Engineer: A helical tyrosine sits at the heart of this site on 3-hydroxyacyl-ACP dehydratase from Corallincola, and the binder is an antibody Fv.

Target: MELPTVSDVITSEASVTLQMTIDDALPYFKGHFPNAPILPGVALLNWAEHFAKQYFILNAVFKGVDNLKFQQVVKPCSLLNLSLSYNQEKQSVQFEYTSPEHKHASGRILFTS

Starting design: VH: QVQLVQSGAEVKKPGSSVKVSCKASGGTFSNDLISWVRQAPGQGLEWMGWILTSNGRTNYAQKFQGRVIITADESSNTAYMELNSLKSEDTAVYYCAKYRILRAKKSNLILAMYLDIWGQGTMVTVSS VL: DIVLTQTPLSLPVSLGDQASISCRSSQSVPKNHPNESIHWYLQKPGQSPKLLIYKVSDRASGVPDRFSGSGSGTDFTLKISRVEAEDLGVYFCSQIGHEYSTTFGAGTKLELK

Analyst: That tyrosine is Y55, held between CDR-H3 and CDR-L1. Every structure and binding effect here is computed, not measured. Numbering runs sequentially along each chain. Binder residues carry VH or VL, and unprefixed residues are the target's. Each candidate builds on the best design so far, the reference.

Engineer: Tell me plainly whether VH S107G with VL P30F and VL Y100F helps or harms binding.

Analyst: It helps, as predicted, and becomes the reference. In CDR-L1, VL F30 lies along V6 through V9, where proline meets only V6. In CDR-L3, VL F100 loses the tyrosine's hydrogen bonds to the K53 and Q54 backbone but stays against Q54 and L58. VH G107 in CDR-H3 eases off A14. No single mutation can take the credit.

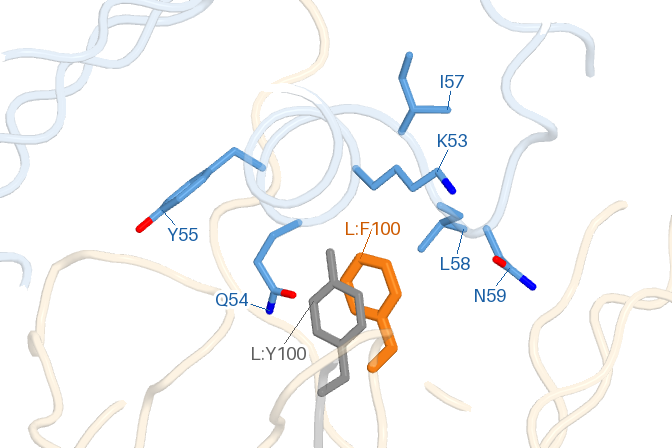
VL Y100F is shown near K53, Q54 and L58, with the old side chain gray, the new one orange and target residues blue. Each close-up shows one of several predicted models, with close polar atoms joined by dashes; some don't hold up in repeat predictions, and the text doesn't count them.

Engineer: Do VH R57N, VH R103N and VH I110V give better affinity than the reference has?

Analyst: No, poorer predicted affinity. VH N57 in CDR-H2 settles against N59, while VH V110 keeps its backbone bond to Y55 but shifts its packing to I57. In CDR-H3, VH N103 loses the arginine's hydrogen bond to the F56 backbone, perhaps for lack of reach.

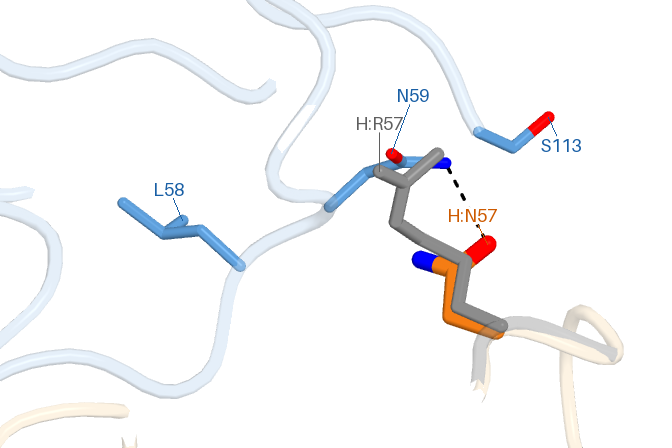
VH R57N is shown near L58 and N59, with the old binder laid onto the new pose.

Engineer: Is the candidate with VH I101P and VL P34E a tighter or a looser binder?

Analyst: Far looser in the prediction, with no reliable placement on the target. In the reference, VL P34 rests against Y55 and VH I101 grazes L58. A charge beside the aromatic ring, or a proline constraining CDR-H3, could be responsible.

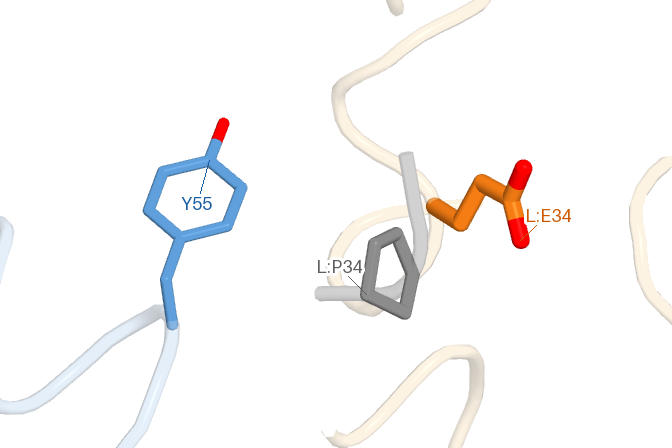
VL P34E is shown beside Y55, with the variant laid onto the earlier design's pose.

Engineer: I'm tempted to drop VH I101Y. Would I miss a better binder?

Analyst: No, drop it; predicted binding declines. The isoleucine only brushes L58, yet tyrosine leaves the pose uncertain. This CDR-H3 position may lack room for a ring, though the contacts don't establish that.

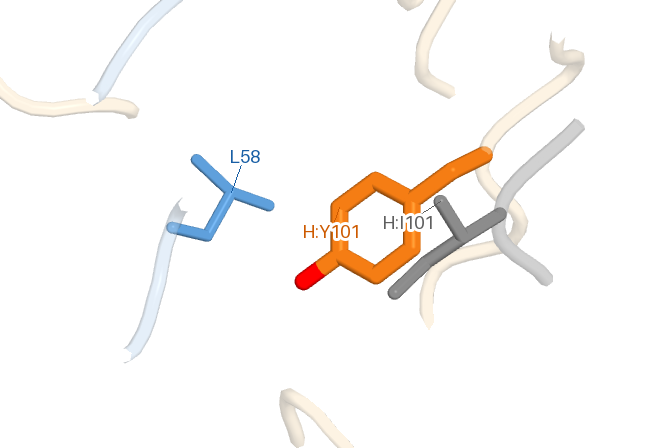
VH I101Y is shown beside L58.

Engineer: Are VH R57I, VH T58Y and VH L109I together an upgrade or a downgrade?

Analyst: A large predicted downgrade, without a dependable pose. In the reference, the mutated CDR-H2 positions hardly engage the target, whereas VH L109 nestles among T11, Y55 and F56. Isoleucine branches closer to the backbone and may fit there poorly, but its effect isn't isolated.

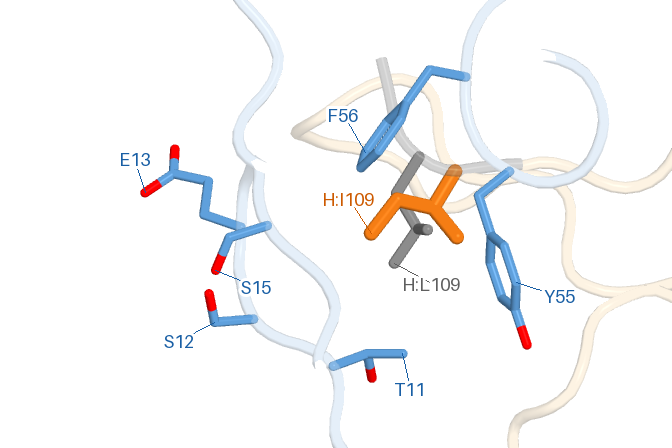
VH L109I is shown among T11, Y55 and F56.

Engineer: Is binding better after VH L52A, VH G107D and VL G97S, or not?

Analyst: It's predicted to be much worse, and the placement is unresolved. Beforehand, VH L52 skims L58, VH G107 lies near E13, and the VL G97 backbone bonds to Q54. Aspartate might repel E13, and replacing either glycine could strain its loop.

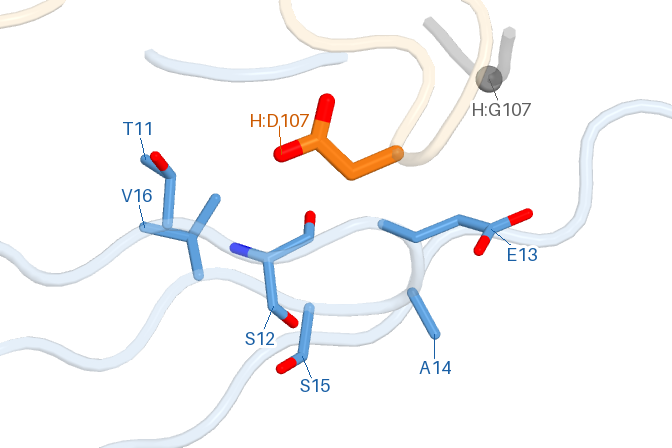
VH G107D is shown near E13 and A14.

Engineer: Does VH N108M alone help or harm?

Analyst: It greatly harms predicted binding, leaving no trustworthy pose. The CDR-H3 asparagine hydrogen-bonds to the F56 backbone and leans on Y86. Methionine is longer and lacks the amide, so I infer that a compact polar group suits this spot.

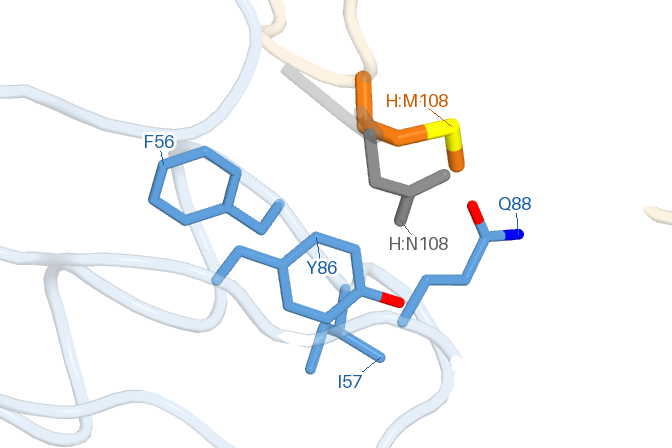
VH N108M is shown near F56 and Y86.

Engineer: Does VL F100H improve on the reference's affinity?

Analyst: Yes, computed affinity is better, and this is the new reference. Histidine keeps the phenylalanine's contacts with Q54 and L58 and adds a hydrogen bond to the Q54 backbone. A ring that both packs and bonds probably explains the gain.

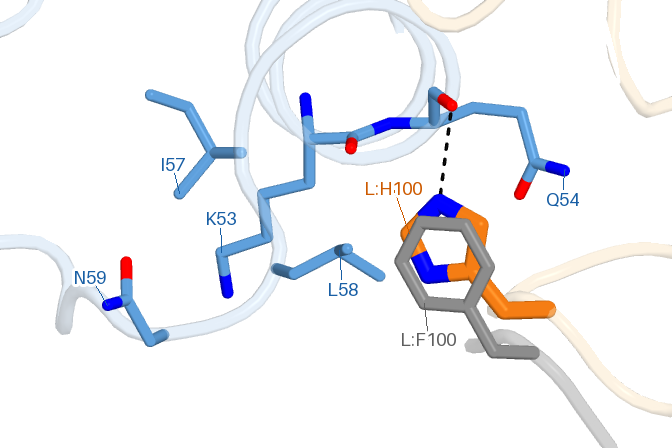
VL F100H is shown near Q54 and L58.

Engineer: With VH L109I, VH I110S and VL P34I, is the binder tighter or looser?

Analyst: Much looser, as modelled, with no clear binding position. All the replaced residues touch Y55, and VH I110 also meets F56 and L58. Serine would remove nonpolar surface while the isoleucines reshape what remains, plausibly spoiling the fit around Y55.

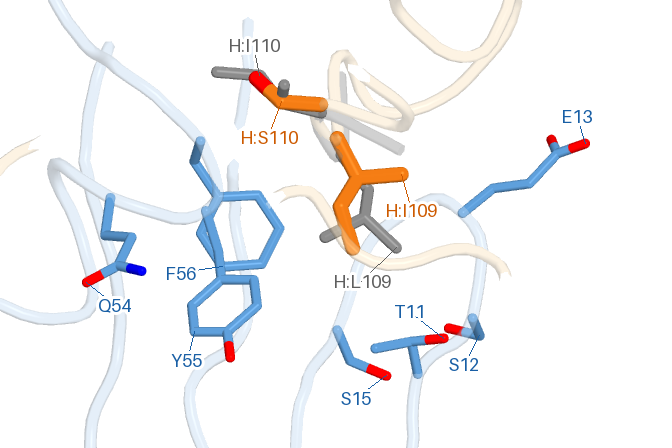
VH L109I and VH I110S are shown near T11, Y55 and F56.

Engineer: Would skipping VL H33D with VL H98Q mean missing a better binder?

Analyst: No, it's expected to bind about the same, so the reference stays. VL D33 preserves the histidine's contacts with V9 and Y55, including the hydrogen bond to Y55. VL Q98 keeps L3 but lets go of H50, with no evident net cost.

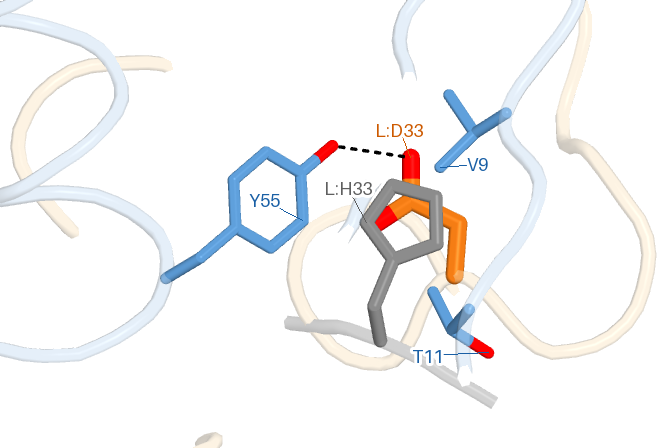
VL H33D is shown near V9 and Y55.

Engineer: Is VL H33D with VL N35V an upgrade or a downgrade?

Analyst: A large predicted upgrade, and both mutations carry forward. VL D33 again holds V9 and Y55. VL V35 trades the asparagine's hydrogen bond to Q54 for packing against Q54 and Y55, while VL E36 picks up a bond to Q54 and VL P34 reaches T11. Nonpolar cover on this helix seems useful, though valine isn't tested alone.

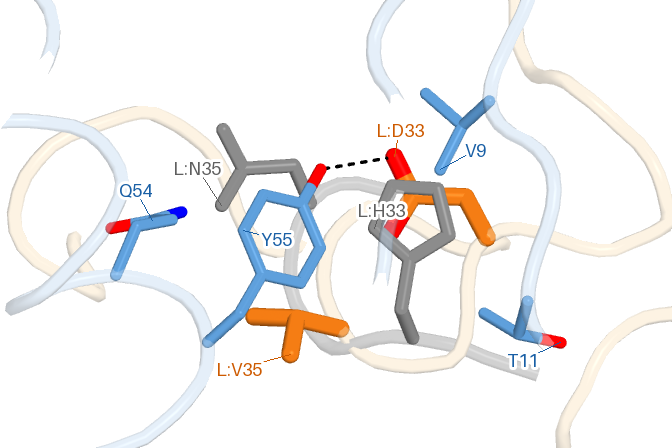
VL H33D and VL N35V are shown near V9, Q54 and Y55.

Engineer: Is binding better after VH G107F and VL V35T?

Analyst: No, the prediction is far worse. VH F107 presses against E13 and A14, where glycine makes only glancing contact. VL T35 swaps the valine's packing for a hydrogen bond to Q54. That fits a preference for a nonpolar side chain there, but the added bulk in CDR-H3 could also hurt.

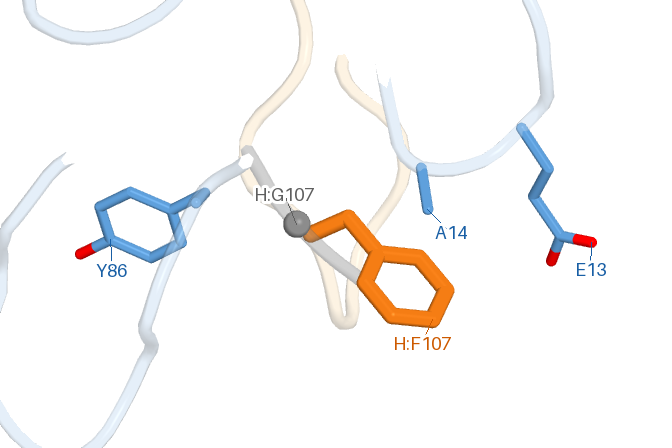
VH G107F is shown near E13, A14 and Y86.

Engineer: Plainly, do VH L52K, VH R103L and VH L109F help or harm?

Analyst: They harm modelled binding. VH K52 still meets L58 and N59, and VH F109 adds V16 to T11 and F56. However, VH L103 cannot make the arginine's hydrogen bond to the F56 backbone, and VH N108 loses its bond there too. Those losses may outweigh the extra packing and a salt bridge gained between VH K106 and E13.

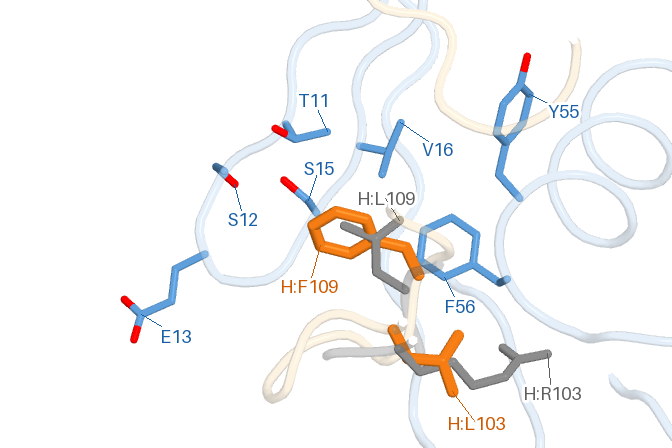
VH L109F and VH R103L are shown near T11, V16 and F56.

Engineer: Do VL F30P and VL D33F give better affinity?

Analyst: No, expected affinity is poorer. Proline only skims the stretch from V6 to D8, which phenylalanine covers through V9. VL F33 touches V6 and V9 but gives up Y55, hydrogen bond included. VH N108 also loses its bond to F56, so several losses could contribute.

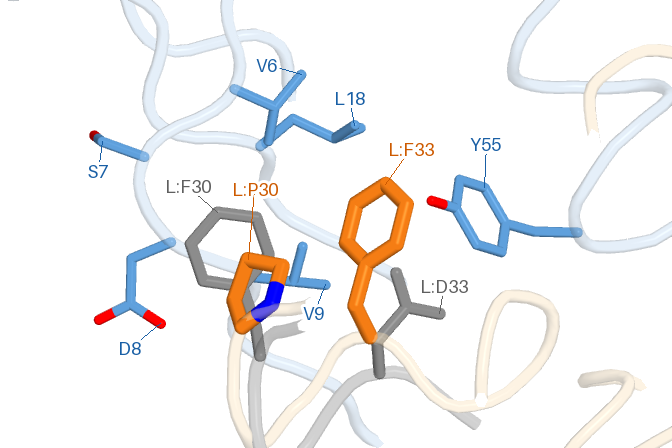
VL F30P and VL D33F are shown near V6, V9 and Y55.

Engineer: Is the candidate with VL F30L and VL H98Q tighter or looser?

Analyst: Neither; predicted affinity roughly matches the reference, which stays. VL L30 loses V9 but still covers V6 through D8, suggesting that a sizeable aliphatic group can stand in for the ring. VL Q98 keeps L3 and hydrogen-bonds to H50.

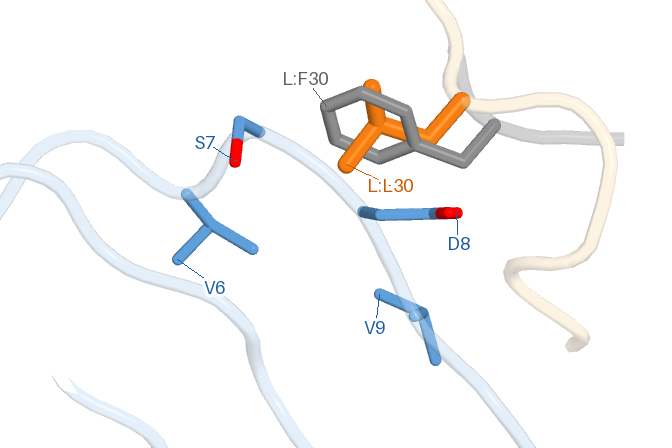
VL F30L is shown along V6, S7, D8 and V9.

Engineer: If I drop VL H98Q on its own, do I miss an improvement?

Analyst: No, computed binding is about the same. Glutamine stays against L3 and replaces the histidine's packing against H50 with a hydrogen bond, apparently an even exchange. The reference keeps histidine.

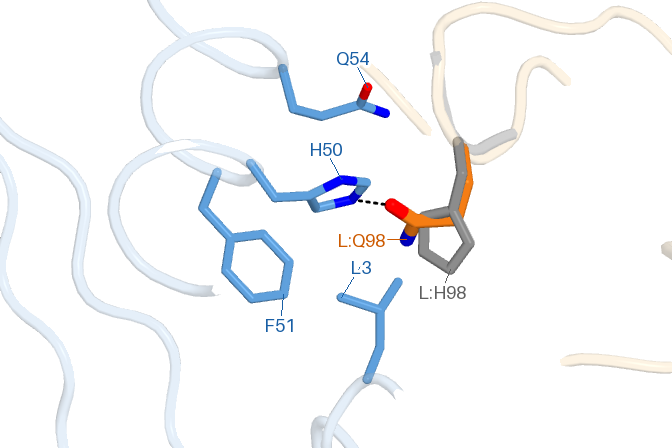
VL H98Q is shown near L3 and H50.

Engineer: Is VL N32S an upgrade or a downgrade?

Analyst: A sideways move in the prediction, so it isn't kept. The CDR-L1 asparagine grazes V9 and T11, whereas serine meets I10 and bonds to T11 through its own backbone. The contacts don't explain why that brings no gain.

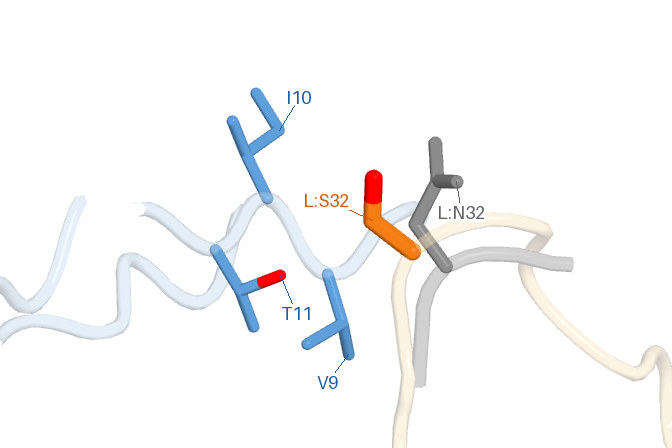
VL N32S is shown near V9, I10 and T11.

Engineer: Which design is best overall?

Analyst: The one carrying VH S107G, VL P30F, VL H33D, VL N35V and VL Y100H. It is predicted to bind far better than the start, with a confidently modelled interface.

Final design: VH: QVQLVQSGAEVKKPGSSVKVSCKASGGTFSNDLISWVRQAPGQGLEWMGWILTSNGRTNYAQKFQGRVIITADESSNTAYMELNSLKSEDTAVYYCAKYRILRAKKGNLILAMYLDIWGQGTMVTVSS VL: DIVLTQTPLSLPVSLGDQASISCRSSQSVFKNDPVESIHWYLQKPGQSPKLLIYKVSDRASGVPDRFSGSGSGTDFTLKISRVEAEDLGVYFCSQIGHEHSTTFGAGTKLELK

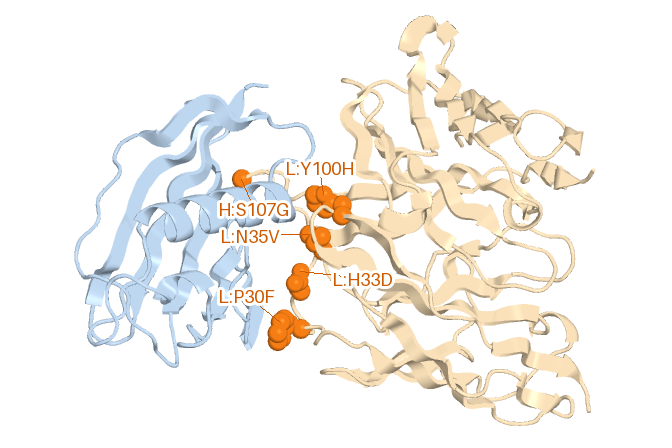
The whole final complex is shown with the target pale blue, the binder pale orange and side chains that differ from the start as orange spheres.

Engineer: What does this target want from a binder?

Analyst: The predictions favor nonpolar cover around Y55 from VH L109, VH I110, VL P34 and VL V35, together with hydrogen bonds to the nearby target backbone. VH R103 and VH N108 supply those at F56, the VH I110 main chain at Y55, and VL H100 at Q54, where histidine beats phenylalanine. They also favor a sizeable hydrophobic residue at VL 30 along V6 through V9, and a polar partner for Y55, such as aspartate or histidine, at VL 33. VL 32 tolerates serine and VL 98 glutamine.

They argue against methionine at VH 108 and tyrosine at VH 101. Less certainly, because those mutations come in groups, they disfavor replacing VH R103, VH L109, VH I110 or VL P34, putting bulk or negative charge at VH 107, and making VL 35 polar.